A nanobody against a Chloroflexota DUF59 protein

An arginine projecting from a loop was the landmark of this site on a DUF59 domain-containing protein from Chloroflexota. Nearby lay a second arginine, on a helix, and a patch of aliphatic side chains. All structures and binding effects here were computed, not measured.

Target sequence: MDRDQLQKDVIKRLQSVIDPETGVDIVRMRLIQDITIDDEGNICYVFKPSSPLCPIAVPLALSIMRAISEVPGIMRQKIEVKEYSQAEALTELLQNLFKI

Starting nanobody: QVQLQESGGGLVQAGGSLRLSCAVSGSSFSIYIMDWYRQAPGKQRELVASLFDDGGTNYADSVKGRFTITRDNAKNTVYLQMNSLKPEDTAVYYCHADAFASRGKITFYDYWGQGTQVTVSS

Structure prediction before any mutation:
């Protein structure tokens, strides 16, 4: 596996995820942080909604996880939500929905 | 670290053309987008054009068909060709780079030029 190419592929795929309230992709908005990818295709990352009360945080997080799952070479993902009023609850929900 | 220097701004009559340049220097991080933004007095800065590392482009509706973003890899320079200029194109134009570096984790960086004034007279 070419980890450099996988990193580029992940970033490119995430750029296709558009925040519907701003019309801007989530990478530009810095909603995704602390991305790590190991040699086995396991990805970890942080999702920071644009505000603690972001009304679209759940559907946006689901779109992010789906986009990452579609990148060839990604085997498992672990999302952590931060700076959101329901961060722990959403983190647990999302980690239970996708194989982590 | 990446440094961006814009040039090519100036005064031009409506209907005219101008080419902005953005010279890129410094450490080679993985730059994955080069952009042009603009800011008119009293307005928010707006995205004008983007050039992705795979060669794809995107344009604001207000400039589509009139502006073209390109790159010269030999000169490490990004251009904005502006044709059919209108007074509403008057603004300070900024070069911007989205980049990342990987040191165990991927970290994103923004780099901005200082801006170049474009003034379109009627």
């Amino acid at each position: 596996m070419d980890r450099d190419q996988l990193q580029k592929d992940v970033i490119k795929r995430l750029q296709s995820v558009i925040d519907p309230e701003t019309g801007v992709d989530i990478v530009r908005m810095r909603l995704i942080q602390d991305i790590t990818i190991d040699d086995e295709g396991n990805i970890c990352y942080v999702f920071k909604p644009s505000s603690p009360l972001c009304p679209i945080a759940v559907p946006l997080a689901l779109s992010i996880m789906r986009a990452i799952s579609e990148v060839p070479g990604i085997m498992r993902q672990k999302i952590e939500v931060k700076e959101y009023s329901q961060a722990e609850a959403l983190t647990e929900l999302l980690q239970n929905l996708f194989k982590i | 670290q990446v440094q961006l220097q814009e040039s090519g701004g100036g005064l031009v009559q409506a209907g005219g053309s101008l080419r902005l340049s953005c010279a890129v220097s410094g450490s080679s991080f993985s730059i994955y987008i080069m952009d042009w933004y603009r800011q008119a007095p009293g307005k928010q800065r707006e995205l004008v054009a983007s050039l992705f590392d795979d060669g794809g482009t995107n344009y604001a509706d207000s400039v589509k068909g009139r502006f073209t973003i390109t790159r010269d890899n030999a000169k490490n320079t990004v251009y904005l060709q502006m044709n059919s200029l209108k007074p509403e194109d008057t603004a300070v134009y900024y070069c911007h780079a989205d980049a990342f570096a990987s040191r165990g984790k991927i970290t994103f960086y923004d780099y901005w030029g200082q801006g170049t004034q474009v003034t379109v007279s009627s």

Numbering is sequential along each chain, with no antibody scheme. In the starting model, that loop residue, target Arg30, formed salt bridges with Asp98 and Asp110 of the binder's CDR3. Target Arg28 met binder Asp35, Tyr37 and Ser50, while binder Tyr32, Phe100, Ile106 and Phe108 covered the patch of target Ile11, Val27 and Ile35. All substitutions were in the binder, and each variant was compared with the best design so far, the reference.

1. With tyrosine 109 changed to phenylalanine, predicted affinity fell. This CDR3 residue had hydrogen-bonded to target Arg30 through the backbone, so its contacts did not explain why removing the hydroxyl left no reliable pose.

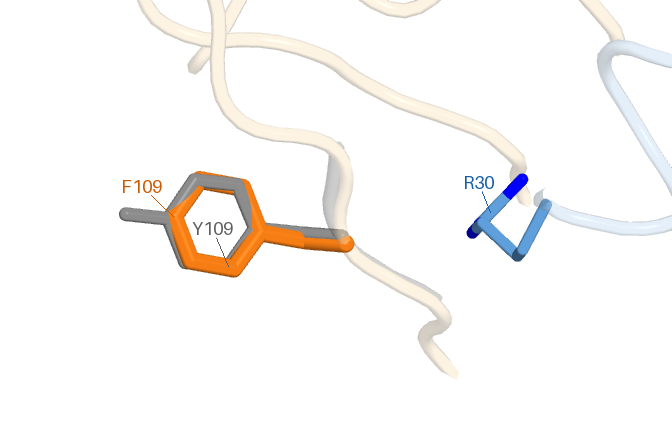
Tyrosine 109 to phenylalanine beside target Arg30, with the old side chain gray, the new one orange and target residues blue. These views use one predicted model apiece and draw its polar contacts as dashes; the text counts only contacts that most of the models share.

2. For phenylalanine 52 to histidine with phenylalanine 100 to tyrosine, the modelled interface was better, and this variant became the reference. In CDR2, Phe52 had only grazed target Lys12 and Gln15, whereas histidine hydrogen-bonded to Gln15. Tyr100 kept the CDR3 packing on target Ile11. The new bond was a plausible cause, but neither substitution was tested alone.

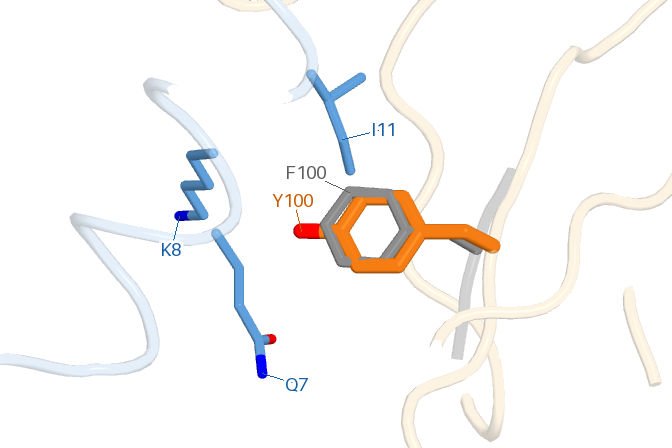
Phenylalanine 100 to tyrosine near target Gln7, Lys8 and Ile11.

3. Tyrosine 100 to phenylalanine with aspartate 110 to leucine was expected to weaken the complex greatly. Tyr100 had rested on target Ile11 and Asp110 had paired with target Arg30, but the variant could not be placed with confidence. Leucine cannot form that salt bridge, though the reversion may also have cost something.

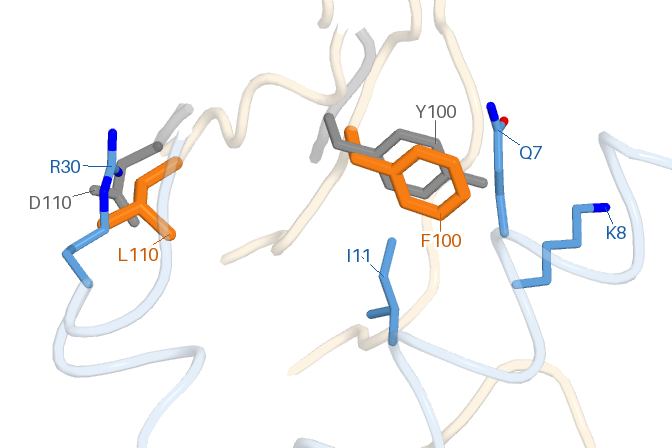
Tyrosine 100 to phenylalanine and aspartate 110 to leucine, with target Gln7, Lys8, Ile11 and Arg30.

4. The variant combining tyrosine 100 to phenylalanine and phenylalanine 108 to leucine showed far poorer predicted binding, with no dependable pose. The Phe108 ring had spanned target Ile11, Val27, Arg30 and Ile35. Leucine may have been too small for that surface, although its effect was not isolated.

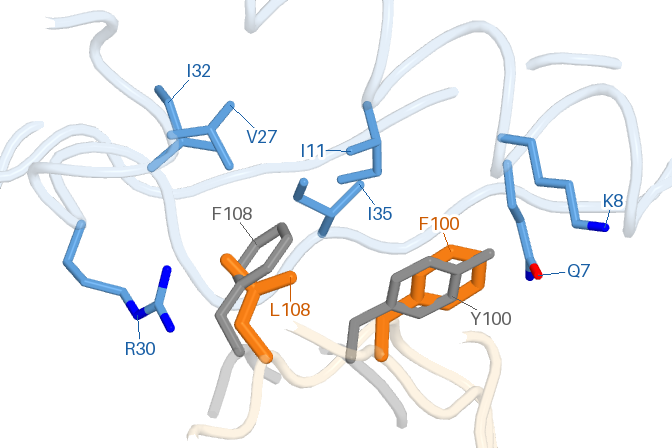
Phenylalanine 108 to leucine and tyrosine 100 to phenylalanine, with target residues including Ile11, Val27, Arg30 and Ile35.

5. Given isoleucine 33 to valine and aspartate 110 to isoleucine, the binder was predicted to bind much less strongly. Ile33 in CDR1 had leaned on target Arg28, and no convincing complex remained. As in variant 3, a hydrocarbon replaced the carboxylate facing target Arg30, making the lost charge a suspect.

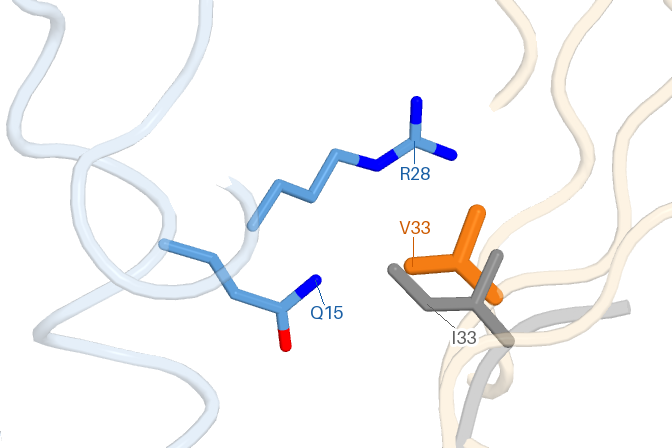
Isoleucine 33 to valine near target Gln15 and Arg28.

6. Built into the reference, isoleucine 33 to phenylalanine and phenylalanine 108 to threonine greatly loosened modelled binding and left the pose uncertain. A ring might have crowded target Arg28, or the small, polar threonine might have uncovered the aliphatic patch.

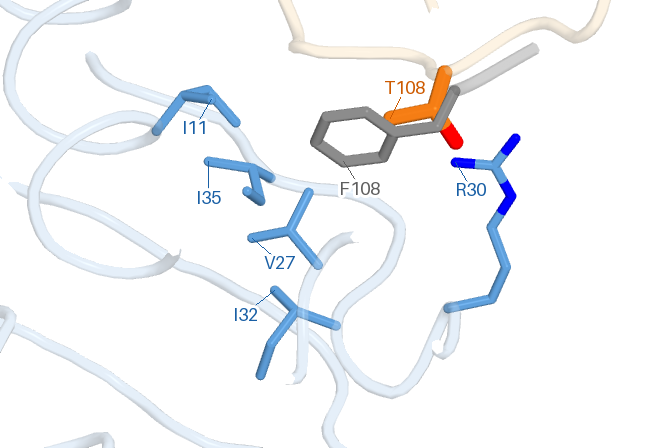
Phenylalanine 108 to threonine among target Ile11, Val27, Arg30, Ile32 and Ile35.

7. With tyrosine 32 to asparagine and aspartate 98 to tryptophan, computed affinity fell. Asparagine gave up the CDR1 packing on target Ile11, Gln15 and Val27. Tryptophan lay against target Val27 and Arg28, where the reference aspartate had bridged to Arg28 and Arg30. Binder Tyr37 and His52 also lost their hydrogen bonds, and new contacts, including binder Leu47 on target Val24, apparently did not compensate.

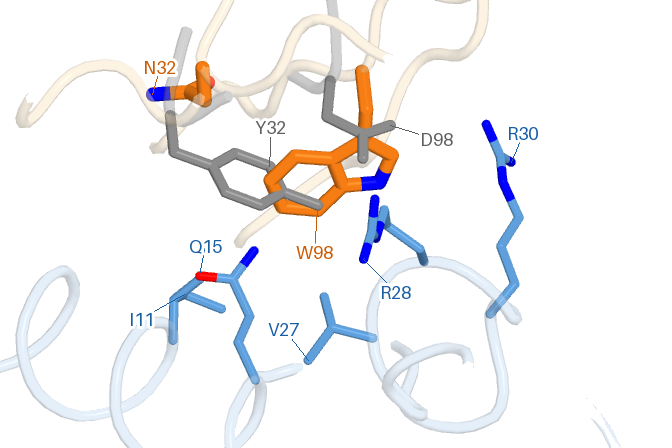
Aspartate 98 to tryptophan and tyrosine 32 to asparagine, with target Ile11, Gln15, Val27, Arg28 and Arg30.

8. For phenylalanine 108 to tyrosine, the predicted interface was far worse than the reference's, and no trustworthy pose emerged. Only a hydroxyl had been added, suggesting that the largely nonpolar surface around target Ile11, Val27 and Ile35 lacked either room or a hydrogen-bond partner for it.

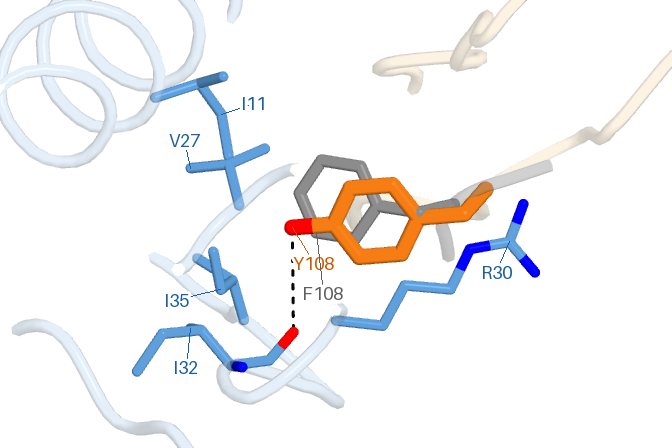
Phenylalanine 108 to tyrosine among target Ile11, Val27, Arg30, Ile32 and Ile35.

9. Tyrosine 32 to asparagine with serine 50 to tryptophan was expected to leave the complex about as stable, and the reference stayed. Asparagine merely brushed the tyrosine's former partners, while tryptophan in CDR2 traded a hydrogen bond to target Arg28 for a glancing contact. That arginine gained packing from binder Leu47 but lost binder Ile33 and Asp98. The contacts did not explain why this cost so little.

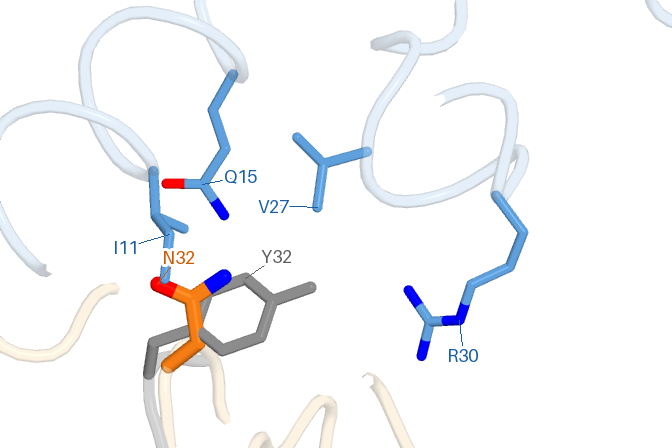
Tyrosine 32 to asparagine near target Ile11, Gln15, Val27 and Arg30.

10. The isoleucine 33 to valine variant showed better predicted binding and became the reference. Isoleucine had packed against target Arg28, while valine only skimmed it and Gln15. Binder Tyr32 lost target Ile11 and binder Tyr37 lost its bond to Arg28, so the contacts did not account for the gain. The result did point to position 110 as the trouble in variant 5.

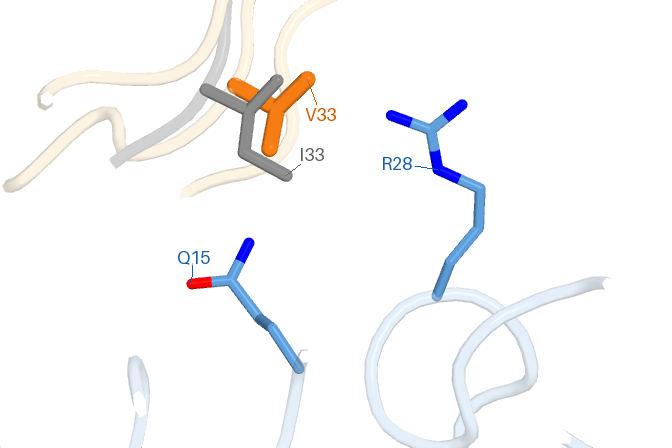
Isoleucine 33 to valine beside target Gln15 and Arg28.

11. Given tyrosine 32 to aspartate, the binder was predicted to bind less strongly. In this reference the tyrosine packed on target Gln15 and Val27 and hydrogen-bonded to Arg30, whereas aspartate offered only a bond to Gln15. Binder Tyr37 regained target Arg28, but binder Asp98 lost it and Tyr109 lost its backbone bond. A charge may have been unwelcome beside the aliphatic patch.

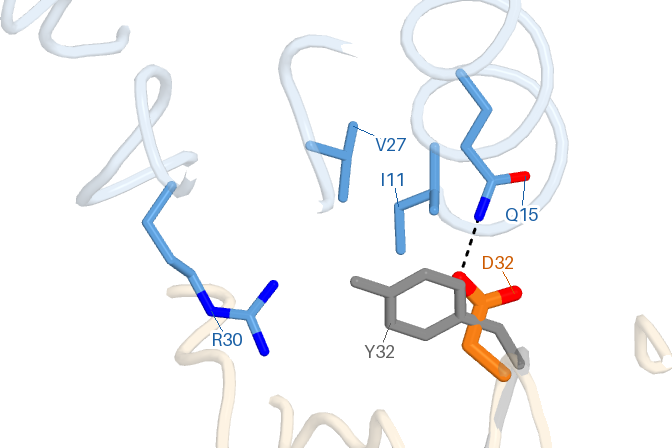
Tyrosine 32 to aspartate near target Ile11, Gln15, Val27 and Arg30.

12. Introduced into the reference, aspartate 54 to valine sharply loosened computed binding, leaving no credible pose. This CDR2 aspartate had lain against target Lys12 and formed a salt bridge with it. Valine has no charge to offer, so that pairing was probably an anchor.

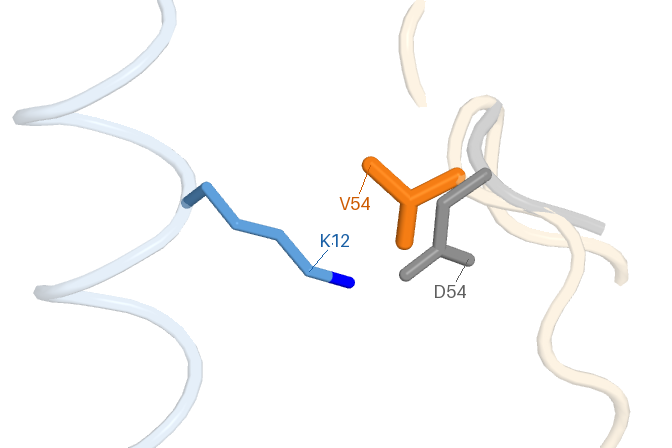
Aspartate 54 to valine beside target Lys12, with the variant laid onto the earlier design's pose.

13. With tyrosine 32 to isoleucine and isoleucine 106 to valine, predicted affinity rose, and both were carried forward. Binder Ile32 packed on target Ile11 and Gln15, giving up the tyrosine's contacts with Val27 and Arg30. Val106 no longer reached target Ile11 but kept its packing on Gln7 and Ile35 and its main-chain bond to Ile35. Target Arg28 regained binder Tyr37 while losing Ser50 and Asp98. The pair may have shared the patch more comfortably, but neither could be credited alone.

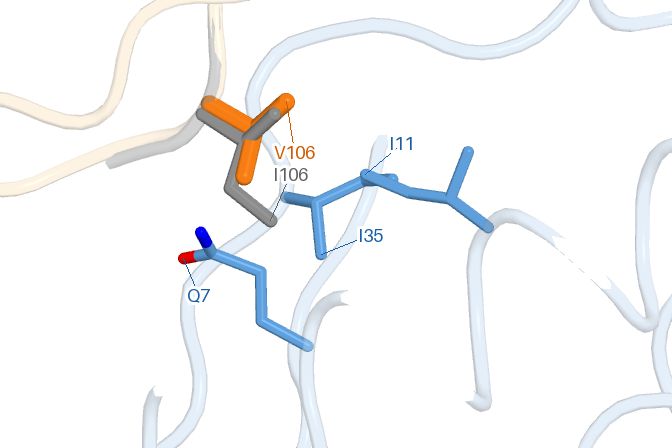
Isoleucine 106 to valine near target Gln7, Ile11 and Ile35.

14. For threonine 107 to arginine with phenylalanine 108 to leucine, the modelled interface was far worse. Arginine formed a salt bridge to target Asp34, where threonine had made no lasting contact. Leucine kept target Arg30 and added a backbone bond to Gln33, but lost Ile11, Val27 and Ile35. New polar contacts apparently could not replace the ring's packing.

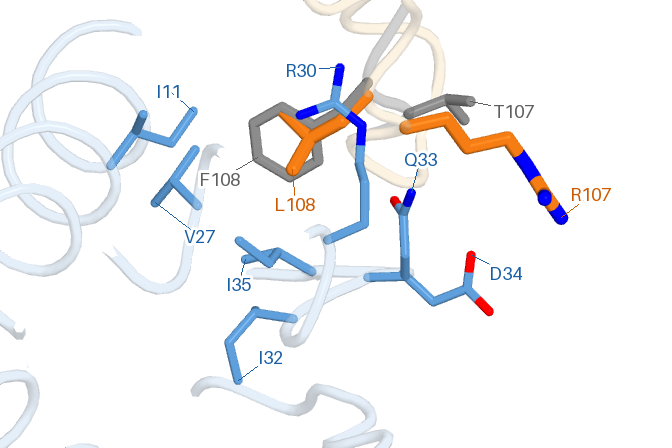
Phenylalanine 108 to leucine and threonine 107 to arginine, with target residues including Ile11, Val27, Arg30, Asp34 and Ile35.

15. Serine 102 to asparagine was expected to leave the complex essentially unchanged and was not kept. Both side chains hydrogen-bonded from CDR3 to target Gln7, which probably made them interchangeable despite the amide's extra packing there.

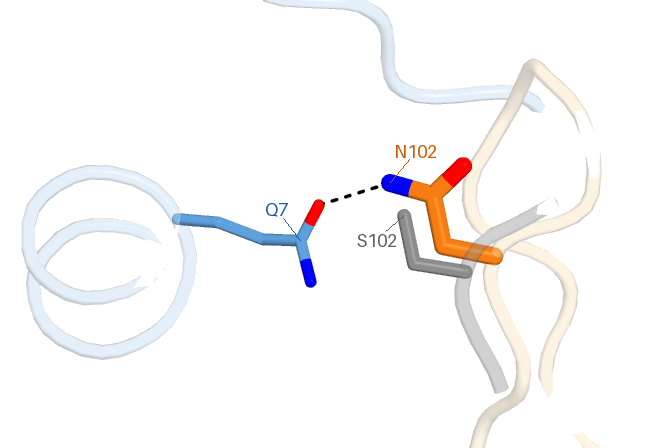
Serine 102 to asparagine beside target Gln7.

16. The variant with isoleucine 32 to histidine and tyrosine 100 to phenylalanine showed far poorer computed binding. Both positions still touched target Ile11, and histidine hydrogen-bonded to target Gln15 instead of packing on it, so the contacts explained little. A polar ring beside the patch or the missing hydroxyl could have been responsible.

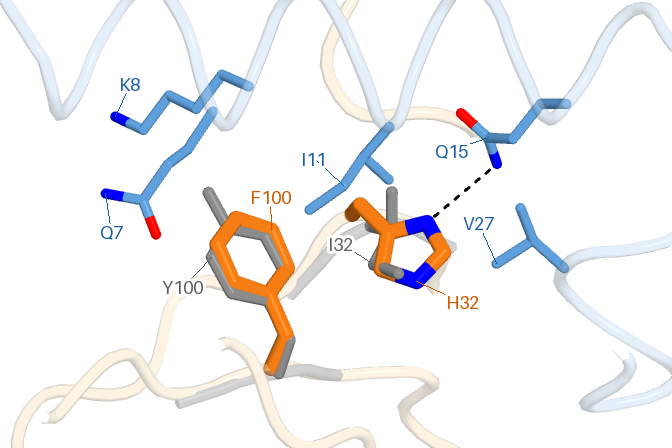
Isoleucine 32 to histidine and tyrosine 100 to phenylalanine, with target Gln7, Lys8, Ile11, Gln15 and Val27.

17. Given tyrosine 100 to serine and tyrosine 109 to lysine, the binder was predicted to bind much less strongly. Serine scarcely reached target Ile11, which also lost binder Ile32. Lysine kept the backbone bond to target Arg30 but brought a like charge near it. Lost packing and repulsion may both have contributed.

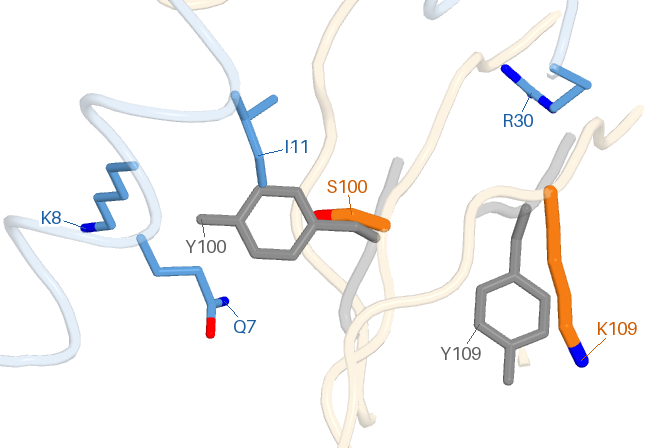
Tyrosine 100 to serine and tyrosine 109 to lysine, with target Gln7, Lys8, Ile11 and Arg30.

18. Placed in the reference, aspartate 35 to tyrosine greatly loosened predicted binding. The CDR1 salt bridge to target Arg28 became a hydrogen bond with some packing, and binder Ile32 lost target Ile11. The arginine seemed to prefer a compact countercharge to a bulky neutral ring.

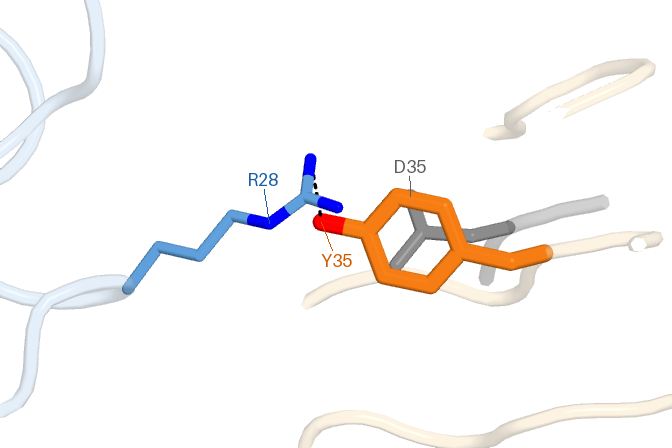
Aspartate 35 to tyrosine beside target Arg28.

19. With lysine 105 to methionine, modelled affinity stayed about where it was, and lysine was retained. Methionine gave up the CDR3 salt bridge to target Asp34 but packed against both Asp34 and Thr36. Either the bridge was worth little or the added packing offset it.

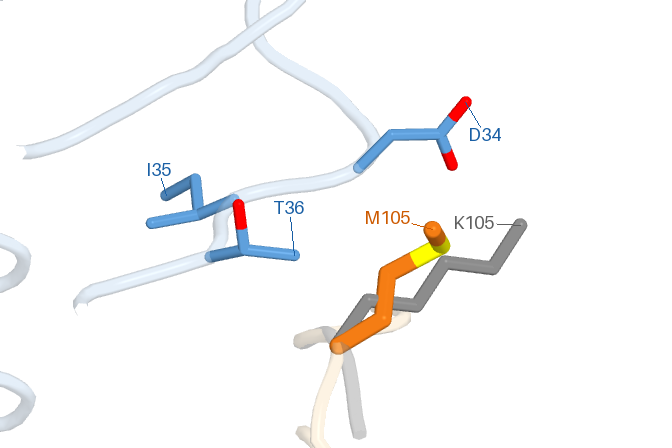
Lysine 105 to methionine near target Asp34, Ile35 and Thr36.

The best design was variant 13, which had a confidently modelled interface and was predicted to bind far better than the start. It carried tyrosine 32 to isoleucine, isoleucine 33 to valine, phenylalanine 52 to histidine, phenylalanine 100 to tyrosine and isoleucine 106 to valine.

Final sequence: QVQLQESGGGLVQAGGSLRLSCAVSGSSFSIIVMDWYRQAPGKQRELVASLHDDGGTNYADSVKGRFTITRDNAKNTVYLQMNSLKPEDTAVYYCHADAYASRGKVTFYDYWGQGTQVTVSS

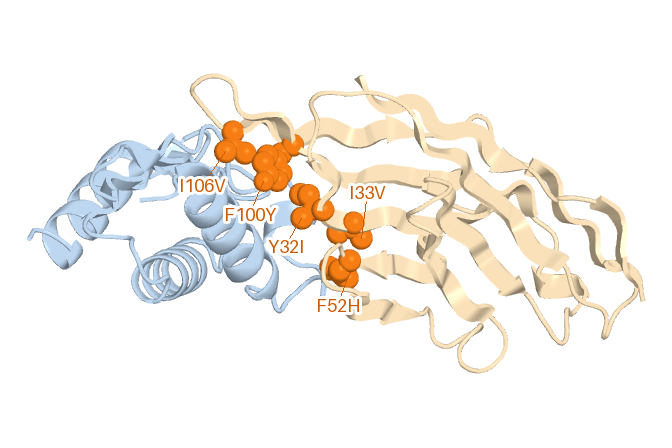
The final complex, with the target pale blue, the binder pale orange and side chains that differ from the start as orange spheres.

The predictions favored a binder that met the target's basic residues with carboxylates: Asp35 for target Arg28, Asp54 for target Lys12, and Asp98 and Asp110 for target Arg30, although the last two were only changed alongside other positions. Over the aliphatic patch they favored phenylalanine at binder position 108, supported by tyrosine at 100 and compact aliphatic residues at 32 and 106, with the main chain of 106 bonded to target Ile35. Valine was preferred at binder position 33 and tyrosine at 109, while the case for His52 rested on a paired substitution. Binder positions 102 and 105 tolerated asparagine and methionine. The changes to avoid, by these predictions, were replacing those aspartates with hydrophobic or aromatic side chains, putting an acid at 32, and shrinking or hydroxylating the ring at 108.